The target was the CRISPR system Cms protein Csm2 from Holdemanella.

Target sequence: MEQRKNYTGHGHRTNNHSSQNIEQEIHKIEKPLHIYYADKSKLFLPDGEAYKIAVSFKGITTHQLRKILNQVKLCRQELGNKDANFDDVRNRLFMLLPLSAYNGGREPKLKKIYRFLVEHLNENSITCAKDIEVFDELFTSIVAYHKC

Starting minibinder sequence: SKAVEKAKAFVRDFFKGVMDEDFLEELIDLLFNGTPGPKVIDAFKGIGPANRALAAKVFLSLMKSKLKDPDGKKVFKIIEDNLLKFIKDLNASE

In silico complex, binder last:
């Protein structure tokens, strides 16, 4: 086998790949969040999904997470307006993706936020106002557990 | 042009307080003039080719939703061409 032990010594396609250029696929939720997280006890209880995600964000400051939460709250507030356009609000929410990519490029530990957002914010997971409501509740709980 | 300056003002106002000001000005130069600065280059290098494409897709979706009138569509095309060319060139350089 190889650390060098798999091949050759050499410089070949295989083990250059294994050193650290493996691009990780990011799991994407493929059903509306209000369905995916229908069981609120599994979402919010200790050892639930929000708690587990908060633990995975160890090393990220609560201030950095609150910047994201503030944007989510603004999107949720805009949906409450009588003349709200869901597609425009969803696009504003999806801007968290390039913003988190920018932050992850400057601070690698923030790539964890980018991966989380890619998993949760897509056209299959955010299909209606209820999905943005669930995302707001989830991220609010993540910040609450992280603060602790 | 007038439509371009309005679009620049929108991008600046939208990202004010969210992005570093120096990065935002480099981003504006890329989007409207095709001139990538070093902070923008470093940020896009750091996230890798697949993530460059994803980030650009989301940003262009936002801009397309805001630039719907005839003059806005012309400005959107400028932004789209400059951003996608930058990503293509960056991917090819690696």
């Amino acid at each position: 086998m190889e650390q060098r032990k798999n091949y050759t010594g050499h410089g070949h396609r295989t083990n250059n790949h294994s050193s650290q250029n493996i691009e990780q696929e990011i799991h994407k939720i493929e059903k509306p969040l209000h369905i995916y997280y229908a069981d609120k006890s599994k979402l919010f209880l200790p050892d639930g999904e929000a708690y587990k995600i908060a633990v995975s964000f160890k090393g990220i400051t609560t201030h950095q997470l609150r910047k994201i939460l503030n944007q989510v709250k603004l999107c949720r507030q805009e949906l409450g307006n009588k003349d709200a356009n869901f597609d425009d609000v969803r696009n504003r929410l999806f801007m968290l993706l390039p913003l988190s990519a920018y932050n992850g490029g400057r601070e690698p530990k923030l790539k964890k936020i980018y991966r989380f957002l890619v998993e949760h914010l897509n056209e299959n997971s955010i299909t209606c106002a209820k999905d943005i409501e669930v995302f707001d509740e989830l991220f609010t709980s993540i910040v609450a557990y992280h603060k602790c | 042009s007038k439509a371009v300056e309005k679009a620049k003002a929108f991008v600046r106002d939208f990202f004010k307080g969210v992005m570093d000001e120096d990065f935002l000005e480099e981003l504006i130069d890329l989007l409207f003039n095709g001139t990538p600065g070093p902070k923008v280059i470093d940020a896009f290098k750091g996230i890798g080719p697949a993530n460059r494409a994803l980030a650009a897709k989301v940003f262009l979706s936002l801009m397309k939703s805001k630039l719907k009138d005839p003059d806005g569509k012309k400005v959107f095309k400028i932004i789209e061409d400059n951003l996608l060319k930058f990503i293509k060139d960056l991917n090819a350089s690696e």

Every structure and binding outcome described here came from prediction rather than measurement.

## I47M

In the starting design, binder residue I47 in helix 3 rested against target A101. After I47M, the binder was predicted to hold the target about as tightly as before. The methionine reached target A101 and Y102, and in a shifted pose binder L54 met target Y114. These added contacts brought no evident benefit, and the starting design remained the current lead.

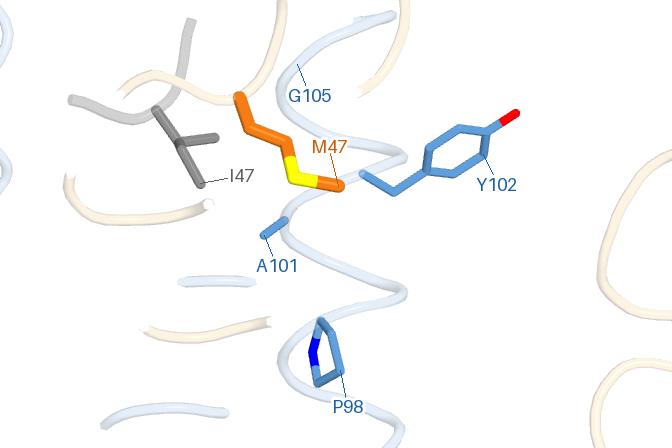
I47M beside target P98, A101, Y102 and G105, with the old side chain in gray, the new one in orange and target residues in blue. Only one of the repeated predictions is pictured each time, with dashes for its possible hydrogen bonds; the description keeps to bonds found in a majority of the models.

## I47S

I47S replaced the same isoleucine, next to target A101, with a small polar residue. The mutation left predicted binding essentially unchanged and was not kept. The pose shifted again, and serine only grazed A101, suggesting that this contact contributed little at this stage.

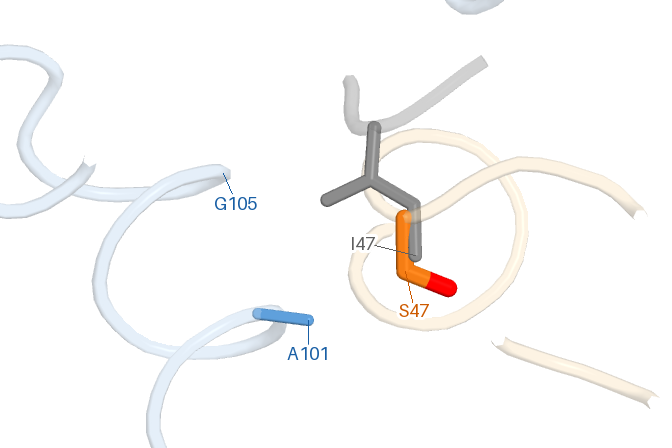
I47S beside target A101 and G105.

## V18R

Binder V18 lay in a loop and contacted target L99. In the model, V18R appeared to boost binding greatly, and this mutant became the current lead. The arginine lay against target Q71 and hydrogen-bonded to it, while binder M19 lost contact with L99. A long side chain reaching a polar partner may have helped in this setting, although the hydrogen bond itself was not necessarily responsible.

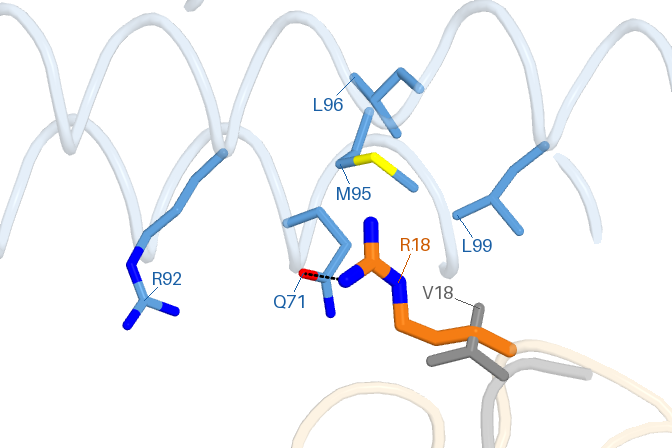
V18R with target Q71, R92, M95, L96 and L99.

## F10D

Binder F10, in helix 1, made only marginal contact with target R92. After F10D, the binder was predicted to hold the target far more loosely than the current lead did. The mutant could not be placed reliably on the target and was discarded. So slight a contact hardly explained the loss; the aromatic ring may instead have supported the binder's own fold.

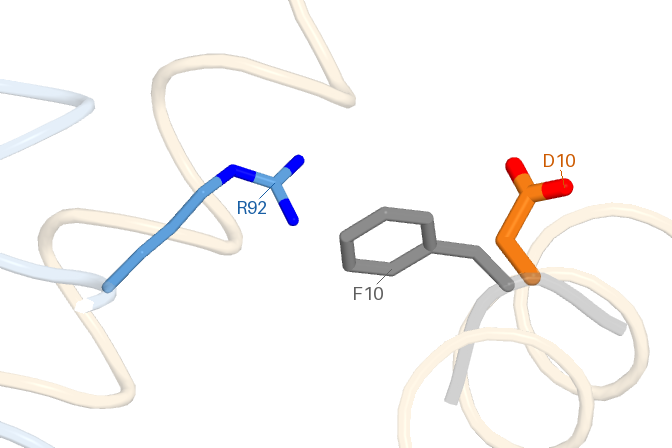
F10D near target R92, with the mutant superimposed on the earlier pose.

## L62K

Binder L62, in helix 4, sat against target N91 and R92. L62K sharply weakened predicted binding and was rejected. No dependable bound arrangement emerged, but a plausible cause was the replacement of nonpolar packing with a positive charge beside the likewise positive R92.

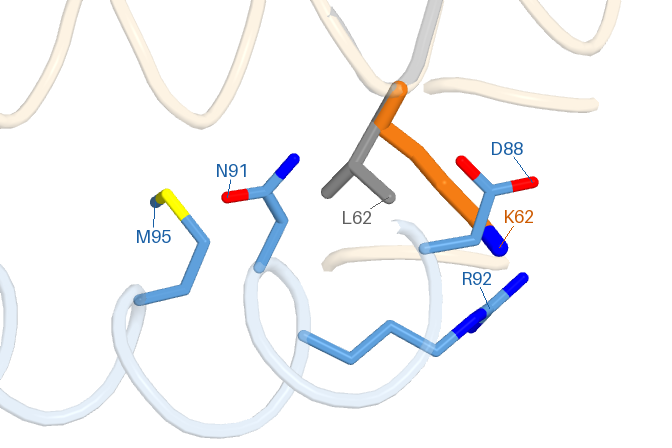
L62K superimposed on the earlier pose, with target D88, N91, R92 and M95.

## G46I

Binder G46, in helix 3, had no consistent contact with the target in the current lead. According to the prediction, G46I appeared to boost binding by a wide margin, and it was carried forward with V18R. The isoleucine settled against target Y102 and G105, probably covering surface that glycine left bare. Elsewhere, binder N51 gained contact with target P98 and binder L62 with target D88, while binder F23 parted from target Y102.

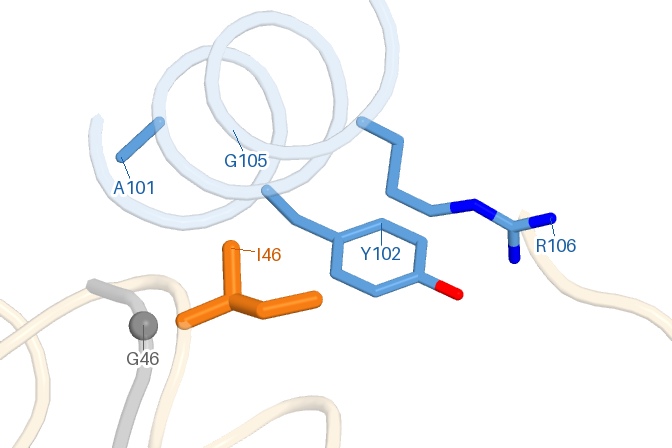
G46I with target A101, Y102, G105 and R106.

## N51L

Binder N51, in helix 4, touched target P98 and hydrogen-bonded to target Y114. After N51L, the modelled hold on the target was far looser than that of the current lead, so asparagine was retained. Leucine contacted both residues but could not form the hydrogen bond, which likely accounted for much of the loss. Binder M19 and L54 also lost their respective contacts with target Y102 and P98.

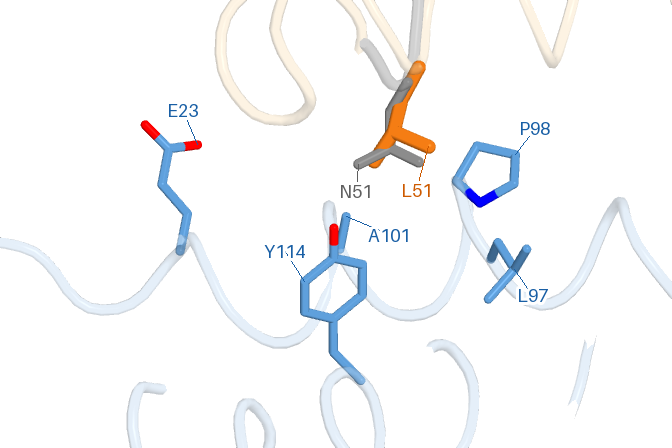
N51L with target E23, L97, P98, A101 and Y114.

## L62F

Binder L62 by now contacted target D88, N91 and R92. L62F weakened computed binding and was set aside. The phenylalanine merely brushed R92, suggesting that a rigid ring fitted this site less well than leucine. Other changes did not compensate: binder R18 hydrogen-bonded to the backbone of target R92, binder R18 and A55 met target M95, and binder K66 no longer sat near the like charge of R92.

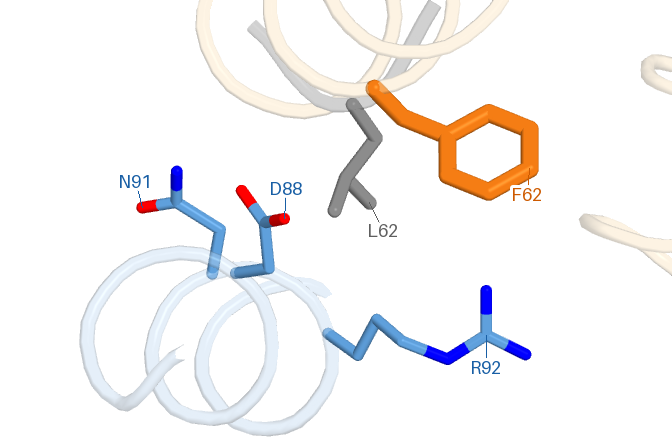
L62F with target D88, N91 and R92.

## A55F

Binder A55, in helix 4, lay against target P98. In the calculation, A55F appeared to boost binding, making V18R/G46I/A55F the current lead. The phenylalanine kept the contact with P98 and extended to target M95. Its ring probably buried more of this hydrophobic patch than the methyl group of alanine could.

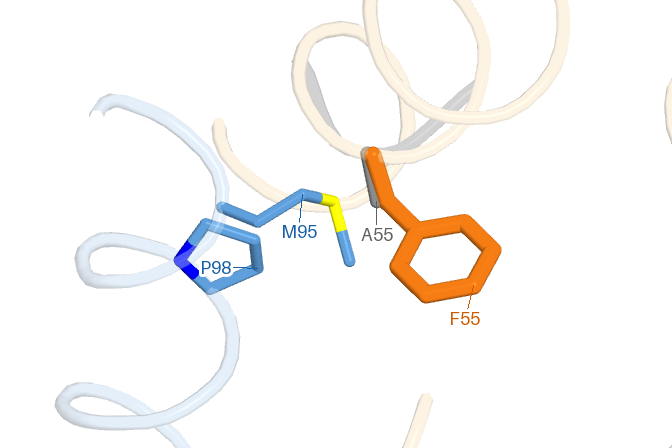
A55F with target M95 and P98.

## F14I

Binder F14, in helix 1, also contacted target M95. After F14I, the binder was expected to hold on about as tightly as the current lead, and the mutation was not adopted. Isoleucine only skimmed target R92. Binder D13 gained a salt bridge to R92 and binder N51 gained packing with target A101 and Y114, whereas binder L54 left target P98 and binder S61 lost its hydrogen bond to target N91. The gains and losses may have cancelled.

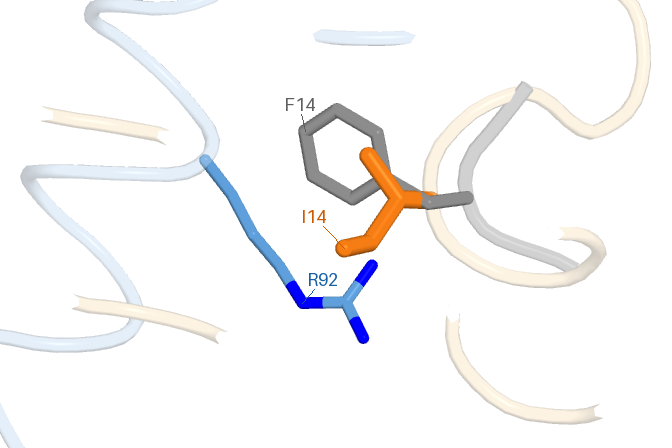
F14I near target R92, with the earlier binder superimposed on the new pose.

## R18V

Binder R18 now lay along target Q71 and L99, without its earlier hydrogen bond. The reversion R18V left predicted binding about the same, and arginine stayed. Valine contacted only L99, while binder V58 picked up target F94. The contacts did not fully explain the contrast with V18R; perhaps the mutations at binder positions 46 and 55 had made the interface less dependent on this loop.

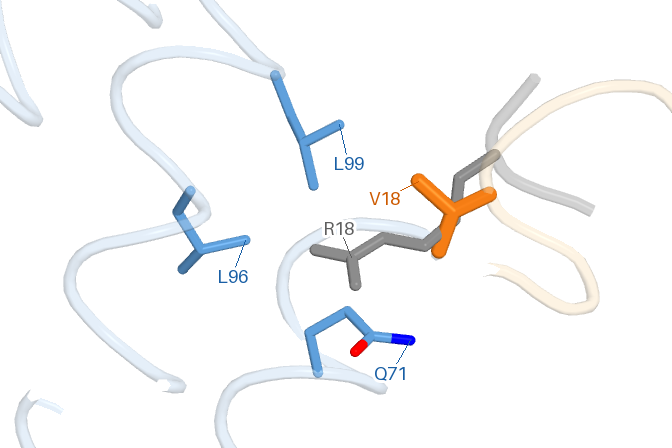
R18V with target Q71, L96 and L99.

## F23I

Binder F23, in helix 2, no longer made a persistent target contact. In the model, F23I appeared to be neutral and was not carried forward. The isoleucine reached target Y102, binder I46 met target R106, and binder N51 packed against target A101 and Y114. However, binder M19 lost target L99 and Y102, so packing seemed to have been redistributed without a net gain.

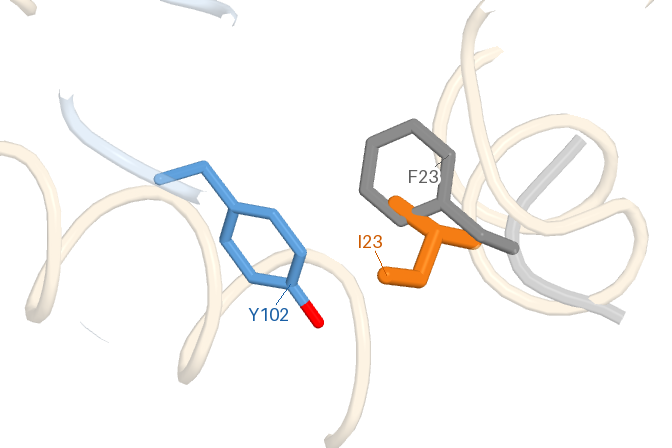
F23I beside target Y102.

## G17N

Binder G17, a loop residue, had only a glancing contact with target K67. After G17N, the predicted hold was about as tight as that of the current lead, which was retained. Asparagine engaged K67 no more closely, consistent with a position at the edge of the interface.

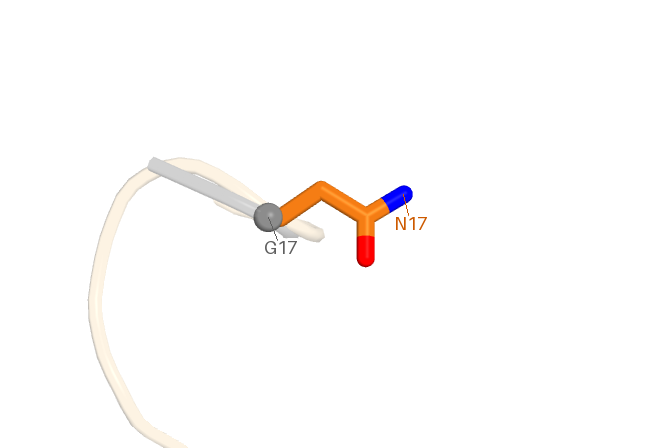
G17N, with no target residue near enough to be drawn.

## F59S

Binder F59, in helix 4, scarcely reached target M95. F59S weakened modelled binding and was rejected. Serine made similarly faint contact, but binder F15 lost its packing against M95. The ring of F59 may therefore have acted indirectly, holding neighbouring binder side chains in place.

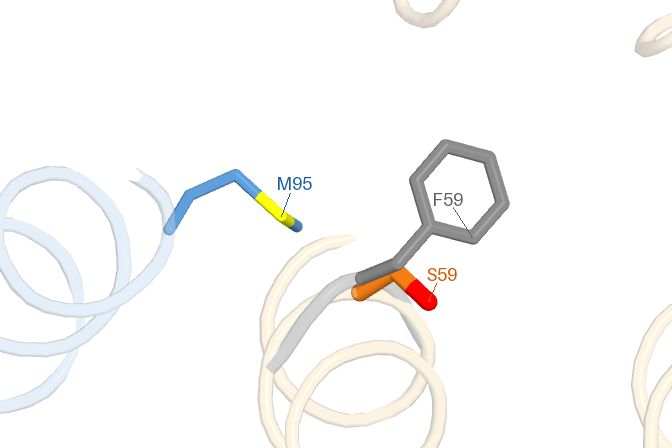
F59S beside target M95.

## R18K

R18K preserved the positive charge of binder R18, which lay against target Q71 and L99. By prediction, the mutation appeared to be neutral, and the current lead stood. Lysine kept both contacts and hydrogen-bonded to Q71, while binder V58 gained target F94 and binder L54 lost target P98. Together with R18V, this suggested that the position had become tolerant of quite different side chains.

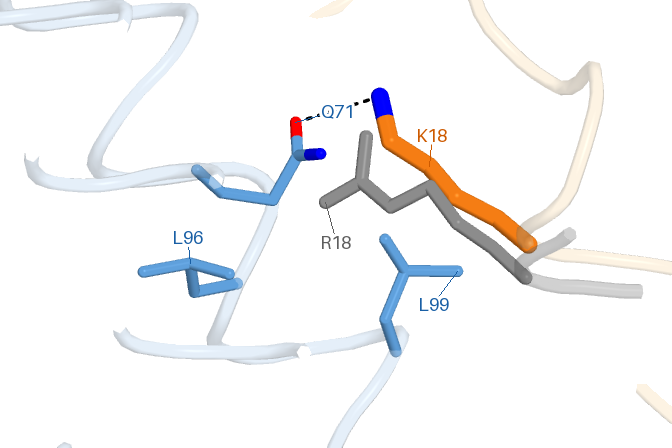
R18K with target Q71, L96 and L99.

## Preferences of the Csm2 surface

The best design overall was V18R/G46I/A55F, predicted to bind far more strongly than the starting design and modelled with a confident interface.

Final sequence: SKAVEKAKAFVRDFFKGRMDEDFLEELIDLLFNGTPGPKVIDAFKIIGPANRALFAKVFLSLMKSKLKDPDGKKVFKIIEDNLLKFIKDLNASE

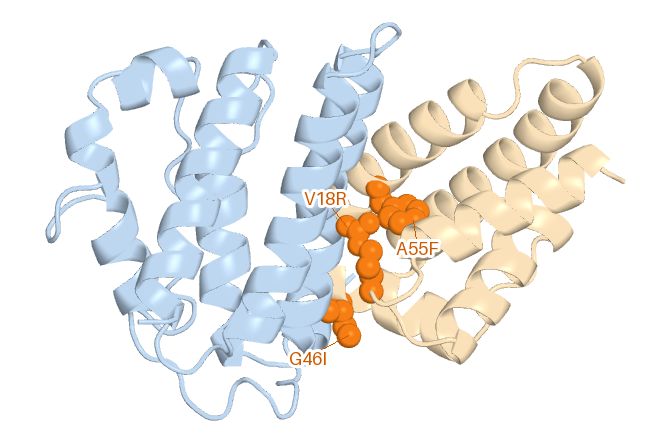
The final complex, with the target in pale blue, the binder in pale orange and side chains that differ from the start as orange spheres.

The predictions favored hydrophobic coverage of the target helix spanning M95 to G105. Binder F14, F15, M19, I47 and L54 lined this surface, and gains came from isoleucine at binder position 46, against target Y102 and G105, and phenylalanine at 55, against target M95 and P98. Arginine at binder position 18 helped greatly before those mutations, although valine or lysine served about as well afterwards. Positions 14, 17, 23 and 47 tolerated the substitutions tried.

Around this patch, the predictions favored asparagine at binder position 51, hydrogen-bonded to target Y114, and leucine at 62, against target D88, N91 and R92. They disfavored a nonpolar leucine at 51, a positive charge or aromatic ring at 62, and small charged or polar replacements for binder F10 and F59, whose rings seemed to matter despite little direct contact with the target.